# Reading a minibinder interface, substitution by substitution

The target is a pyridoxamine 5'-phosphate oxidase N-terminal domain-containing protein from Bacillota. Its binding site combines loops and strands with a helical stretch, offering both hydrophobic and charged side chains.

Target sequence: MKAMIDFLYANPIGCLASIDEDGRPHLRPWRFMLEQEGKFWFCTSNTKDVFCQIQSNPAIEFCSTSQDFVTVRVSGDVIFGIDINIKRKMLAINDLVKSIYKTPDNPEFEIFYIKHGQAAMFDFKKEEEVALRCF

Starting minibinder, 80 residues: MTQEQWEKAEKMAAALIRLADEPGGKIGSKAFDIVDFHAQYPGDASAEEVYNLFKRVGIPLSYEQVEEIVKEAKEIVAAS

Co-folded model of the target and the binder:
């Protein structure tokens, strides 16, 4: 578990897969923001197409791969949160998030974590799964 | 792109968004166009490239304003 969290903080940039209302996949770059109390937190704007997609179908997968060919995949259902303290933390740790949203009460600023799924860590050099967490 | 390249691109986008917003660039949701540009751009953007982006998305800043913003943004990123 600690190794997976450490990996996500060292490799926060990956891709997020979502499914639209017609059942078609969409993929774009995405950033892992922070872990707190076993939850992996992300953010988005409610003005983006991906927001509409995850509202109609909450199933997503986030994937990040390191330069030494280790991969973490986090899959499950989006659960939107309203915790202002999580929003404040995101604004404090990331200049881009701060520049976009400016304050934690920005009505476009949405945060979410993942449930009903898993995070799996795989080392392609060893061809083995080195960590797994269900949630 | 590597995590380091992405982090630099994010810092550059953050600096551009903040600096363009101050002189009345009216960035708003256009912030995501700035982010998307840097997600596709493998190197440092020139003032000309940023100006063309701003014109395309409707950020009403002059070339001279953009040139100064890009210079300052690069200094901010270099210092971080």
């Amino acid at each position: 578990m600690k190794a997976m969290i450490d990996f996500l903080y060292a490799n926060p940039i990956g891709c997020l897969a979502s499914i639209d209302e017609d059942g078609r996949p969409h993929l774009r770059p995405w950033r892992f923001m922070l872990e707190q109390e076993g939850k992996f937190w992300f953010c988005t704007s409610n003005t983006k197409d991906v927001f509409c997609q995850i509202q109609s179908n909450p199933a997503i997968e986030f994937c990040s791969t390191s330069q030494d060919f280790v991969t973490v995949r986090v899959s499950g259902d989006v659960i939107f949160g309203i915790d202002i303290n999580i929003k404040r933390k995101m604004l404090a740790i990331n200049d881009l998030v701060k520049s976009i949203y400016k304050t934690p009460d920005n009505p476009e600023f949405e945060i979410f974590y993942i449930k009903h799924g898993q995070a799996a860590m795989f080392d392609f050099k060893k061809e083995e799964e080195v960590a797994l967490r269900c949630f | 792109m590597t995590q380091e390249q992405w982090e630099k691109a994010e810092k550059m986008a953050a600096a551009l968004i903040r600096l363009a917003d101050e002189p009345g660039g009216k960035i708003g949701s256009k912030a995501f166009d700035i982010v998307d540009f840097h997600a596709q751009y493998p190197g440092d953007a020139s003032a000309e490239e940023v100006y063309n982006l701003f014109k395309r998305v409707g950020i009403p800043l002059s070339y001279e304003q953009v040139e100064e913003i890009v210079k300052e943004a690069k200094e901010i990123v270099a210092a971080s």

The binder's first helix runs from target Asn11, Ile13 and Pro29, past Arg31, to Asp95, Leu96, Ser99 and Lys102. Its second helix meets target Ser45, Lys48, Leu96 and Ile100.

All structures and binding effects here are model predictions, so experiments might show something different. Each step makes substitutions in the parent, meaning the best binder so far, and is compared with it.

## Step 1: p.Ser29Pro

Problem: What does p.Ser29Pro do in the binder's second helix?

Solution: Predicted binding is essentially unchanged, and the parent stays. Neither serine nor proline makes lasting contact with the target. Proline often disrupts helices, but this position appears to tolerate it.

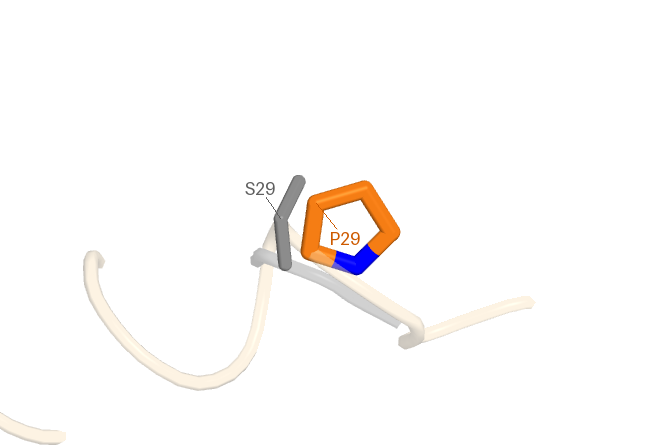
Close-up of p.Ser29Pro, with the old side chain gray and the new one orange; target residues, blue in these views, are too distant to appear here. The close-ups each come from a single predicted structure, whose polar contacts are dashed; the description keeps to bonds found in a majority of the models.

## Step 2: p.Gln3Asp + p.Glu10Asp + p.Ala14Asp

Problem: How does the first helix respond to p.Gln3Asp + p.Glu10Asp + p.Ala14Asp?

Solution: The result is a large predicted loss, so the parent is kept. In the parent, Gln3 rests against target Asn11 and Ile13 and hydrogen-bonds to the Ile13 backbone. Binder Glu10 forms a salt bridge with target Arg31, and binder Ala14 sits against target Asp95 and Leu96.

The variant cannot be placed reliably, so its contacts are unknown. Repulsion between binder Asp14 and target Asp95 is one possible cause.

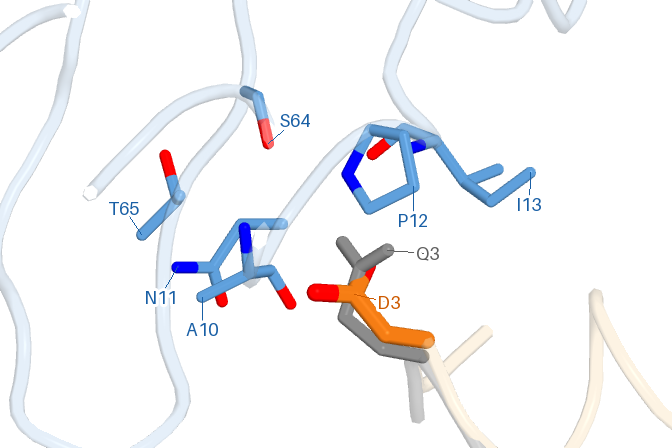
The p.Gln3Asp substitution, overlaid on the parent's pose, near target Asn11, Ile13 and Ser64.

## Step 3: p.Pro23Arg

Problem: Does p.Pro23Arg, late in the first helix, make a difference?

Solution: It brings a predicted gain, and the variant becomes the parent. Neither residue keeps in touch with the target, so contacts do not explain the result. Arginine may suit the helix better, since it has the backbone amide hydrogen that proline lacks.

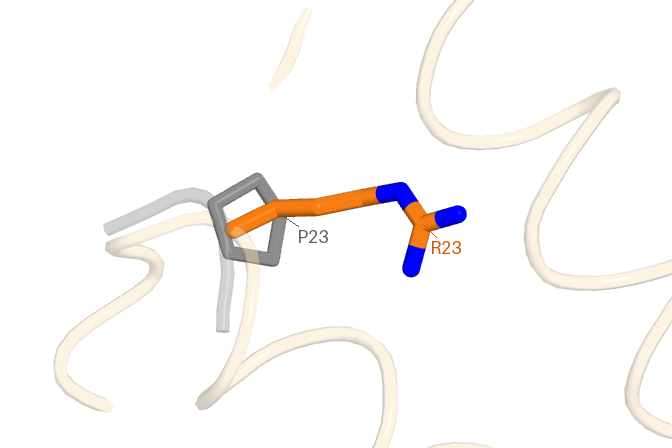
The p.Pro23Arg substitution, with no target residue near enough to draw.

## Step 4: p.Gln3His + p.Asp21Glu

Problem: What follows from p.Gln3His + p.Asp21Glu, toward opposite ends of the first helix?

Solution: A large loss is predicted, and neither substitution is kept. Binder His3 retains glutamine's packing and its hydrogen bond to the target Ile13 backbone. Binder Glu21, like aspartate, pairs with target Lys102. These preserved contacts leave the loss unexplained, although a rigid ring or a longer acid might make them at the cost of strain.

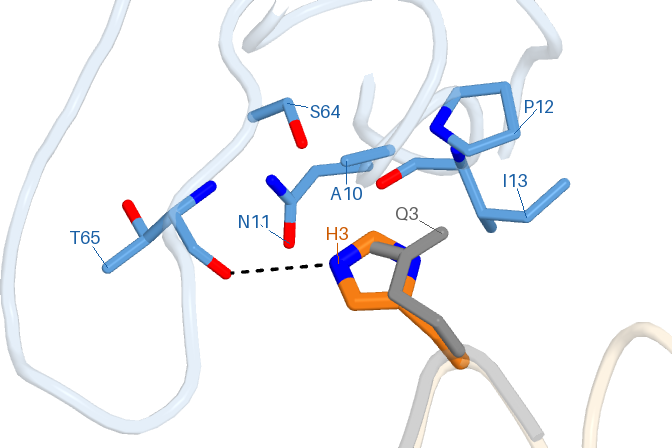
The p.Gln3His substitution beside target Asn11, Pro12 and Ile13.

## Step 5: p.Phe37Leu + p.His38Ala

Problem: What happens when p.Phe37Leu + p.His38Ala removes two rings from the second helix?

Solution: The pair earns a predicted gain and joins Arg23 in the parent. Neither position engages the target steadily, before or after, so the cause may lie within the binder. Leucine and alanine both favor helices and could steady this one, but their contributions cannot be separated.

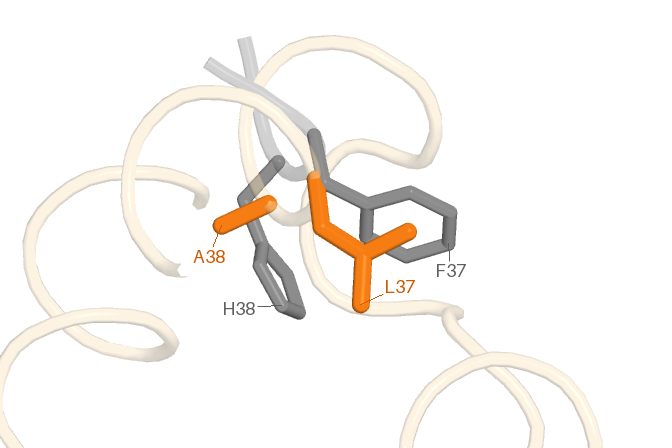
The p.Phe37Leu + p.His38Ala substitutions, with no target residue in drawing range.

## Step 6: p.Gln3His + p.Glu10Asp

Problem: How does this parent fare with p.Gln3His + p.Glu10Asp in its first helix?

Solution: It takes a predicted loss, and the pair is dropped. Binder His3 lies against target Asn11, Pro12 and Ile13 but lacks glutamine's hydrogen bond to the Ile13 backbone. Binder Asp10 keeps the salt bridge to target Arg31, though it no longer packs against that residue. Either change could contribute, and a new contact between binder Glu7 and target Ile13 apparently fails to compensate.

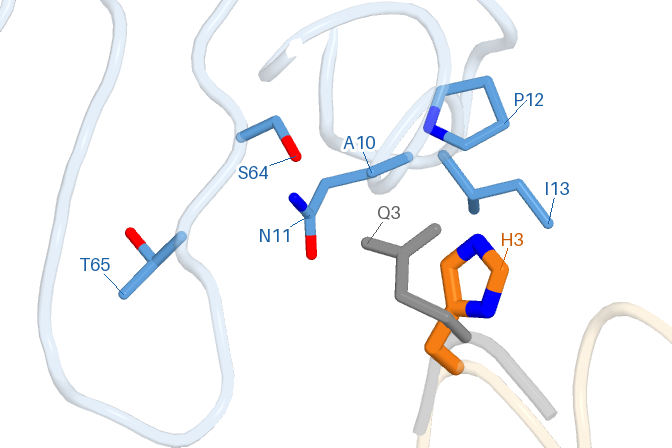
The p.Gln3His substitution with target Ala10 through Ile13, Ser64 and Thr65.

## Step 7: p.Thr2Leu + p.Gln3Lys + p.Ala14Ile

Problem: What is the effect of p.Thr2Leu + p.Gln3Lys + p.Ala14Ile, in the opening loop and first helix?

Solution: The predicted loss is large, and the parent stands. Binder Leu2 loses threonine's faint contact with target Gln67, and binder Lys3 lets go of target Asn11 and Ile13. The bulkier binder Ile14 reaches target Ser99 as well as Asp95 and Leu96.

Elsewhere, target Arg31 loses its salt bridge with binder Glu7 and its packing with binder Glu10, while binder Ser29 and Ala31 pick up target Thr47 and Ile100, respectively. Such scattered changes suggest that the binder has shifted.

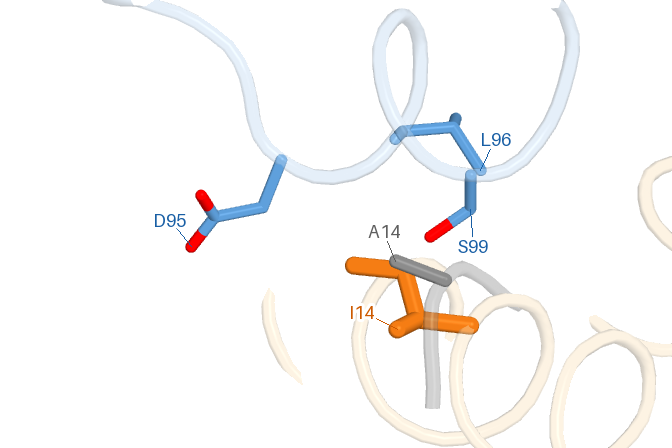
The p.Ala14Ile substitution facing target Asp95, Leu96 and Ser99.

## Step 8: p.Ala45Pro

Problem: What does p.Ala45Pro do in a binder loop?

Solution: The prediction stays about level, so the parent is retained. Neither residue has a steady partner on the target, and loops often accommodate proline. The salt bridge from binder Glu7 to target Arg31 disappears, which hints that it contributes little.

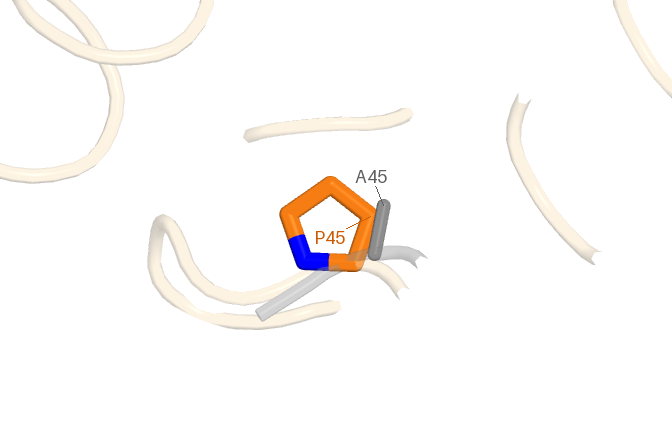
The p.Ala45Pro substitution, with no target residue close enough to show.

## Step 9: p.Phe32Tyr

Problem: How does adding a hydroxyl through p.Phe32Tyr, in the second helix, affect the design?

Solution: It causes a predicted loss, and phenylalanine stays. Both rings nestle against target Ser45, Lys48 and Ile100. Tyrosine adds a hydrogen bond to target Tyr101, and the binder Ala14 backbone gains one to target Ser99. Stripping water from the hydroxyl may cost more than these bonds repay.

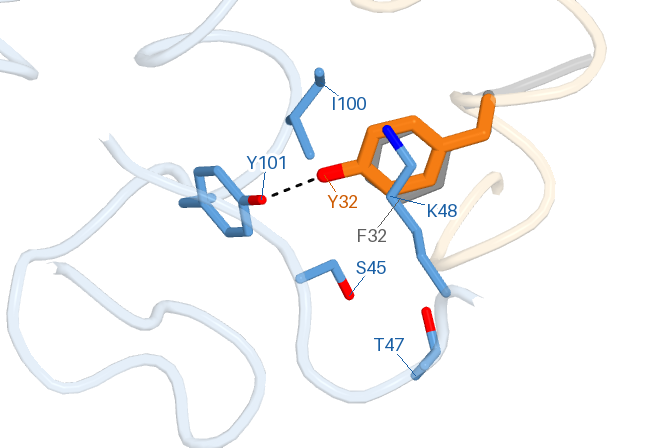
The p.Phe32Tyr substitution among target Ser45, Lys48, Ile100 and Tyr101.

## Step 10: p.Gln3Glu + p.Glu10Asp + p.Ala38Glu

Problem: What comes of p.Gln3Glu + p.Glu10Asp + p.Ala38Glu, spread over the first two helices?

Solution: A large predicted loss leaves the parent in place. Binder Glu3 only grazes target Ala10 through Ile13, and the hydrogen bond to that backbone is gone. Glutamate resembles glutamine in shape but lacks its amide donor, which may be the reason. Binder Asp10 still pairs with target Arg31, with less packing, and binder position 38 remains out of steady contact. No substitution can be blamed alone.

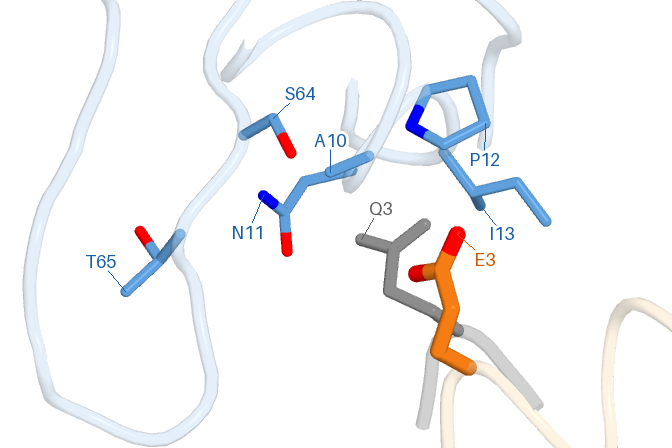
The p.Gln3Glu substitution next to target Ala10, Asn11, Pro12 and Ile13.

## Step 11: p.Ala14Leu + p.Val35Leu

Problem: How do the larger hydrophobic side chains of p.Ala14Leu + p.Val35Leu perform in the first two helices?

Solution: They produce a large predicted loss and are discarded. Both leucines still touch target Leu96, and binder Leu14 also keeps target Asp95. However, binder Ile17 leaves target Ser99, and target Arg31 loses the binder's Glu7 salt bridge and Glu10 packing. The extra bulk plausibly props the surfaces apart.

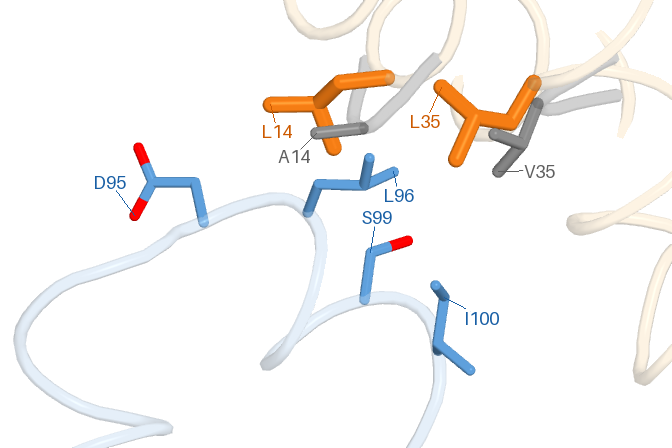
The p.Ala14Leu + p.Val35Leu substitutions with target Asp95, Leu96, Ser99 and Ile100.

## Step 12: p.Ala14Gly + p.Phe32Met

Problem: What about the more flexible residues of p.Ala14Gly + p.Phe32Met in the same helices?

Solution: This pair is set aside after a large predicted loss. Binder Gly14 makes a backbone hydrogen bond to target Ser99 but has no methyl group to rest on target Asp95 and Leu96. Binder Met32 merely brushes target Lys48, giving up target Ser45 and Ile100. Lost packing at either position could be responsible, and glycine may also loosen the helix.

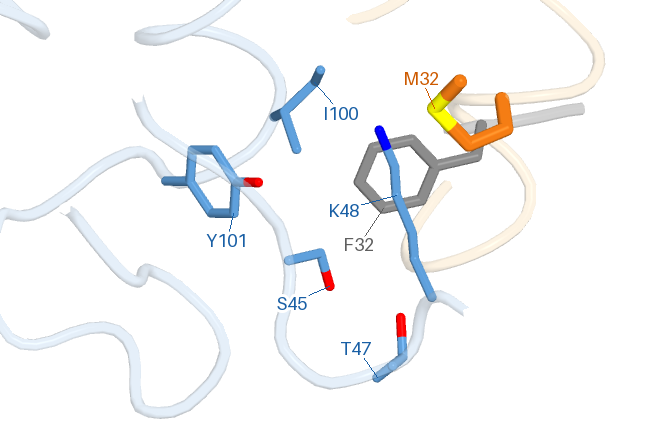
The p.Phe32Met substitution near target Ser45, Lys48 and Ile100.

## Step 13: p.Glu7Lys + p.Glu10Asp + p.Tyr63Phe

Problem: What results from p.Glu7Lys + p.Glu10Asp + p.Tyr63Phe, in the first and fourth helices?

Solution: A predicted gain carries all three into the parent. Binder Lys7 trades glutamate's salt bridge with target Arg31 for a hydrogen bond to the target Ala10 backbone and packing against target Pro12. Lysine suits both roles, having an amine at the end of a hydrocarbon chain.

Binder Asp10 preserves the salt bridge to target Arg31 and the packing against target Arg31 and Leu96. Binder Thr2 settles against target Gln67, while binder position 63 has no lasting contact in either form. The new lysine contacts are a plausible cause, but no variant isolates them.

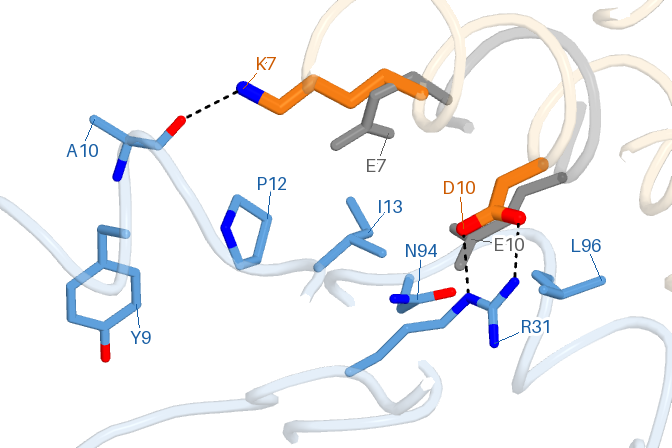
The p.Glu7Lys + p.Glu10Asp substitutions with target Ala10, Pro12, Arg31 and Leu96.

## Step 14: p.Val35Ala

Problem: What does the smaller side chain of p.Val35Ala mean for the second helix?

Solution: The outcome is a predicted loss, so valine remains. Alanine no longer reaches target Leu96, and binder Thr2 also slips off target Gln67. Valine's branched side chain seems to supply useful hydrophobic contact.

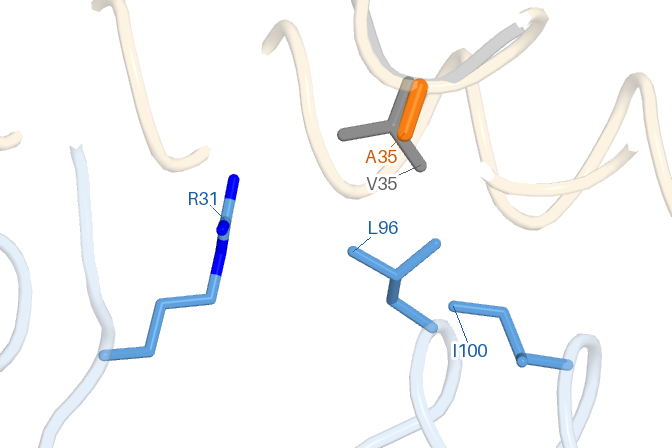
The p.Val35Ala substitution near target Arg31, Leu96 and Ile100.

## Step 15: p.Phe32Ser

Problem: How does p.Phe32Ser, which puts a small polar residue in the second helix, compare with the parent?

Solution: It shows a large predicted loss and is not adopted. Serine keeps none of the ring's contacts with target Ser45, Lys48 and Ile100. A regained hydrogen bond from the binder Ala14 backbone to target Ser99 appears to be a poor exchange for that broad nonpolar surface.

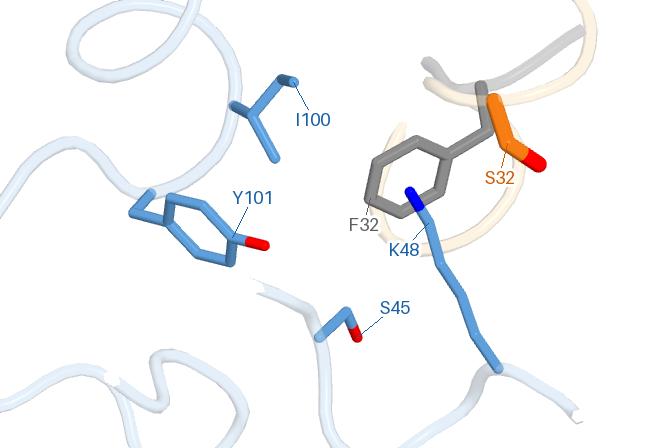
The p.Phe32Ser substitution with target Ser45, Lys48, Ile100 and Tyr101.

## Step 16: p.Lys7Tyr + p.Ala14Asn

Problem: What happens with p.Lys7Tyr + p.Ala14Asn in the first helix?

Solution: A large loss is predicted, and the parent is kept. No dependable bound arrangement emerges, so any explanation is tentative. Tyrosine may fail to replace lysine at target Ala10 and Pro12, or asparagine may crowd the space that alanine fills beside target Asp95 and Leu96.

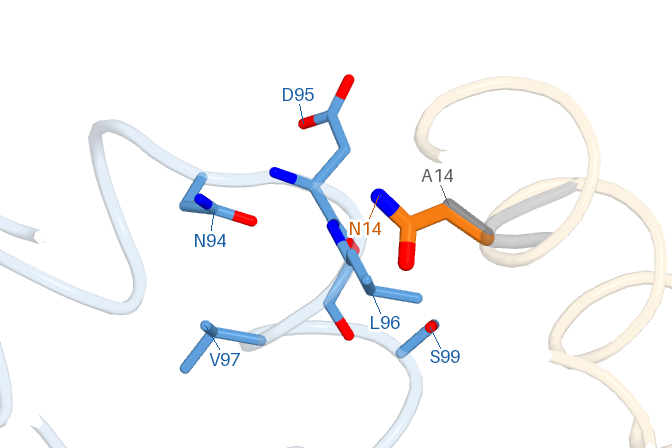
The p.Ala14Asn substitution, overlaid on the parent's pose, near target Asp95, Leu96 and Ser99.

## What the predictions favor

The best design comes from step 13 and carries p.Glu7Lys + p.Glu10Asp + p.Pro23Arg + p.Phe37Leu + p.His38Ala + p.Tyr63Phe. It shows a large predicted gain over the start, with a confidently modelled interface.

Final sequence: MTQEQWKKADKMAAALIRLADERGGKIGSKAFDIVDLAAQYPGDASAEEVYNLFKRVGIPLSFEQVEEIVKEAKEIVAAS

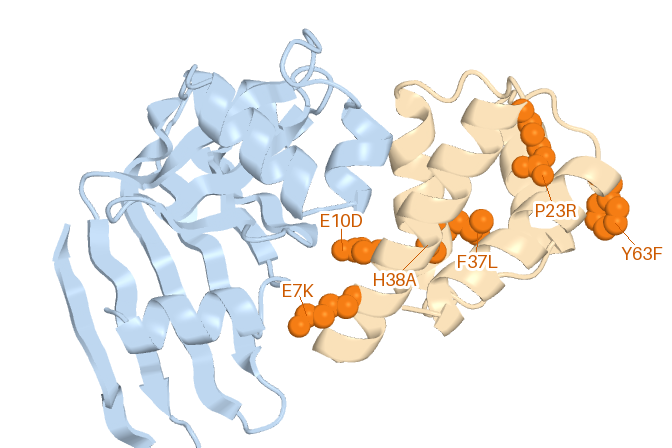
The whole final complex, with the target pale blue, the binder pale orange and the side chains that differ from the start as orange spheres.

On the first helix, the predictions favor a neutral amide at binder Gln3, which in the final design hydrogen-bonds to target Ser64 and the target Ile13 backbone. They also favor the small binder Ala14 against target Asp95 and Leu96. Every variant that changes either position fares worse, though always with other substitutions present. Binder Lys7 reaches target Ala10 and Pro12, while an acid at binder position 10 pairs with target Arg31. Aspartate appears there in both a gain and several losses, so it has no demonstrated edge over glutamate.

Binder Trp6 on target Ile13 and Pro29, and binder Ile17 on target Ser99, also form part of the interface but are never varied. Binder Thr2 at target Gln67 and binder Asp21 at target Lys102 are never varied alone.

On the second helix, single substitutions give the clearest evidence. Binder position 32 favors phenylalanine's nonpolar ring over tyrosine or serine, and position 35 favors valine over alanine against target Leu96. Away from the interface, helix-friendly residues appear to help. The predictions argue against trimming the hydrophobic contacts, adding bulk or charge at binder position 14, or exchanging the Gln3 amide for a ring or a charge.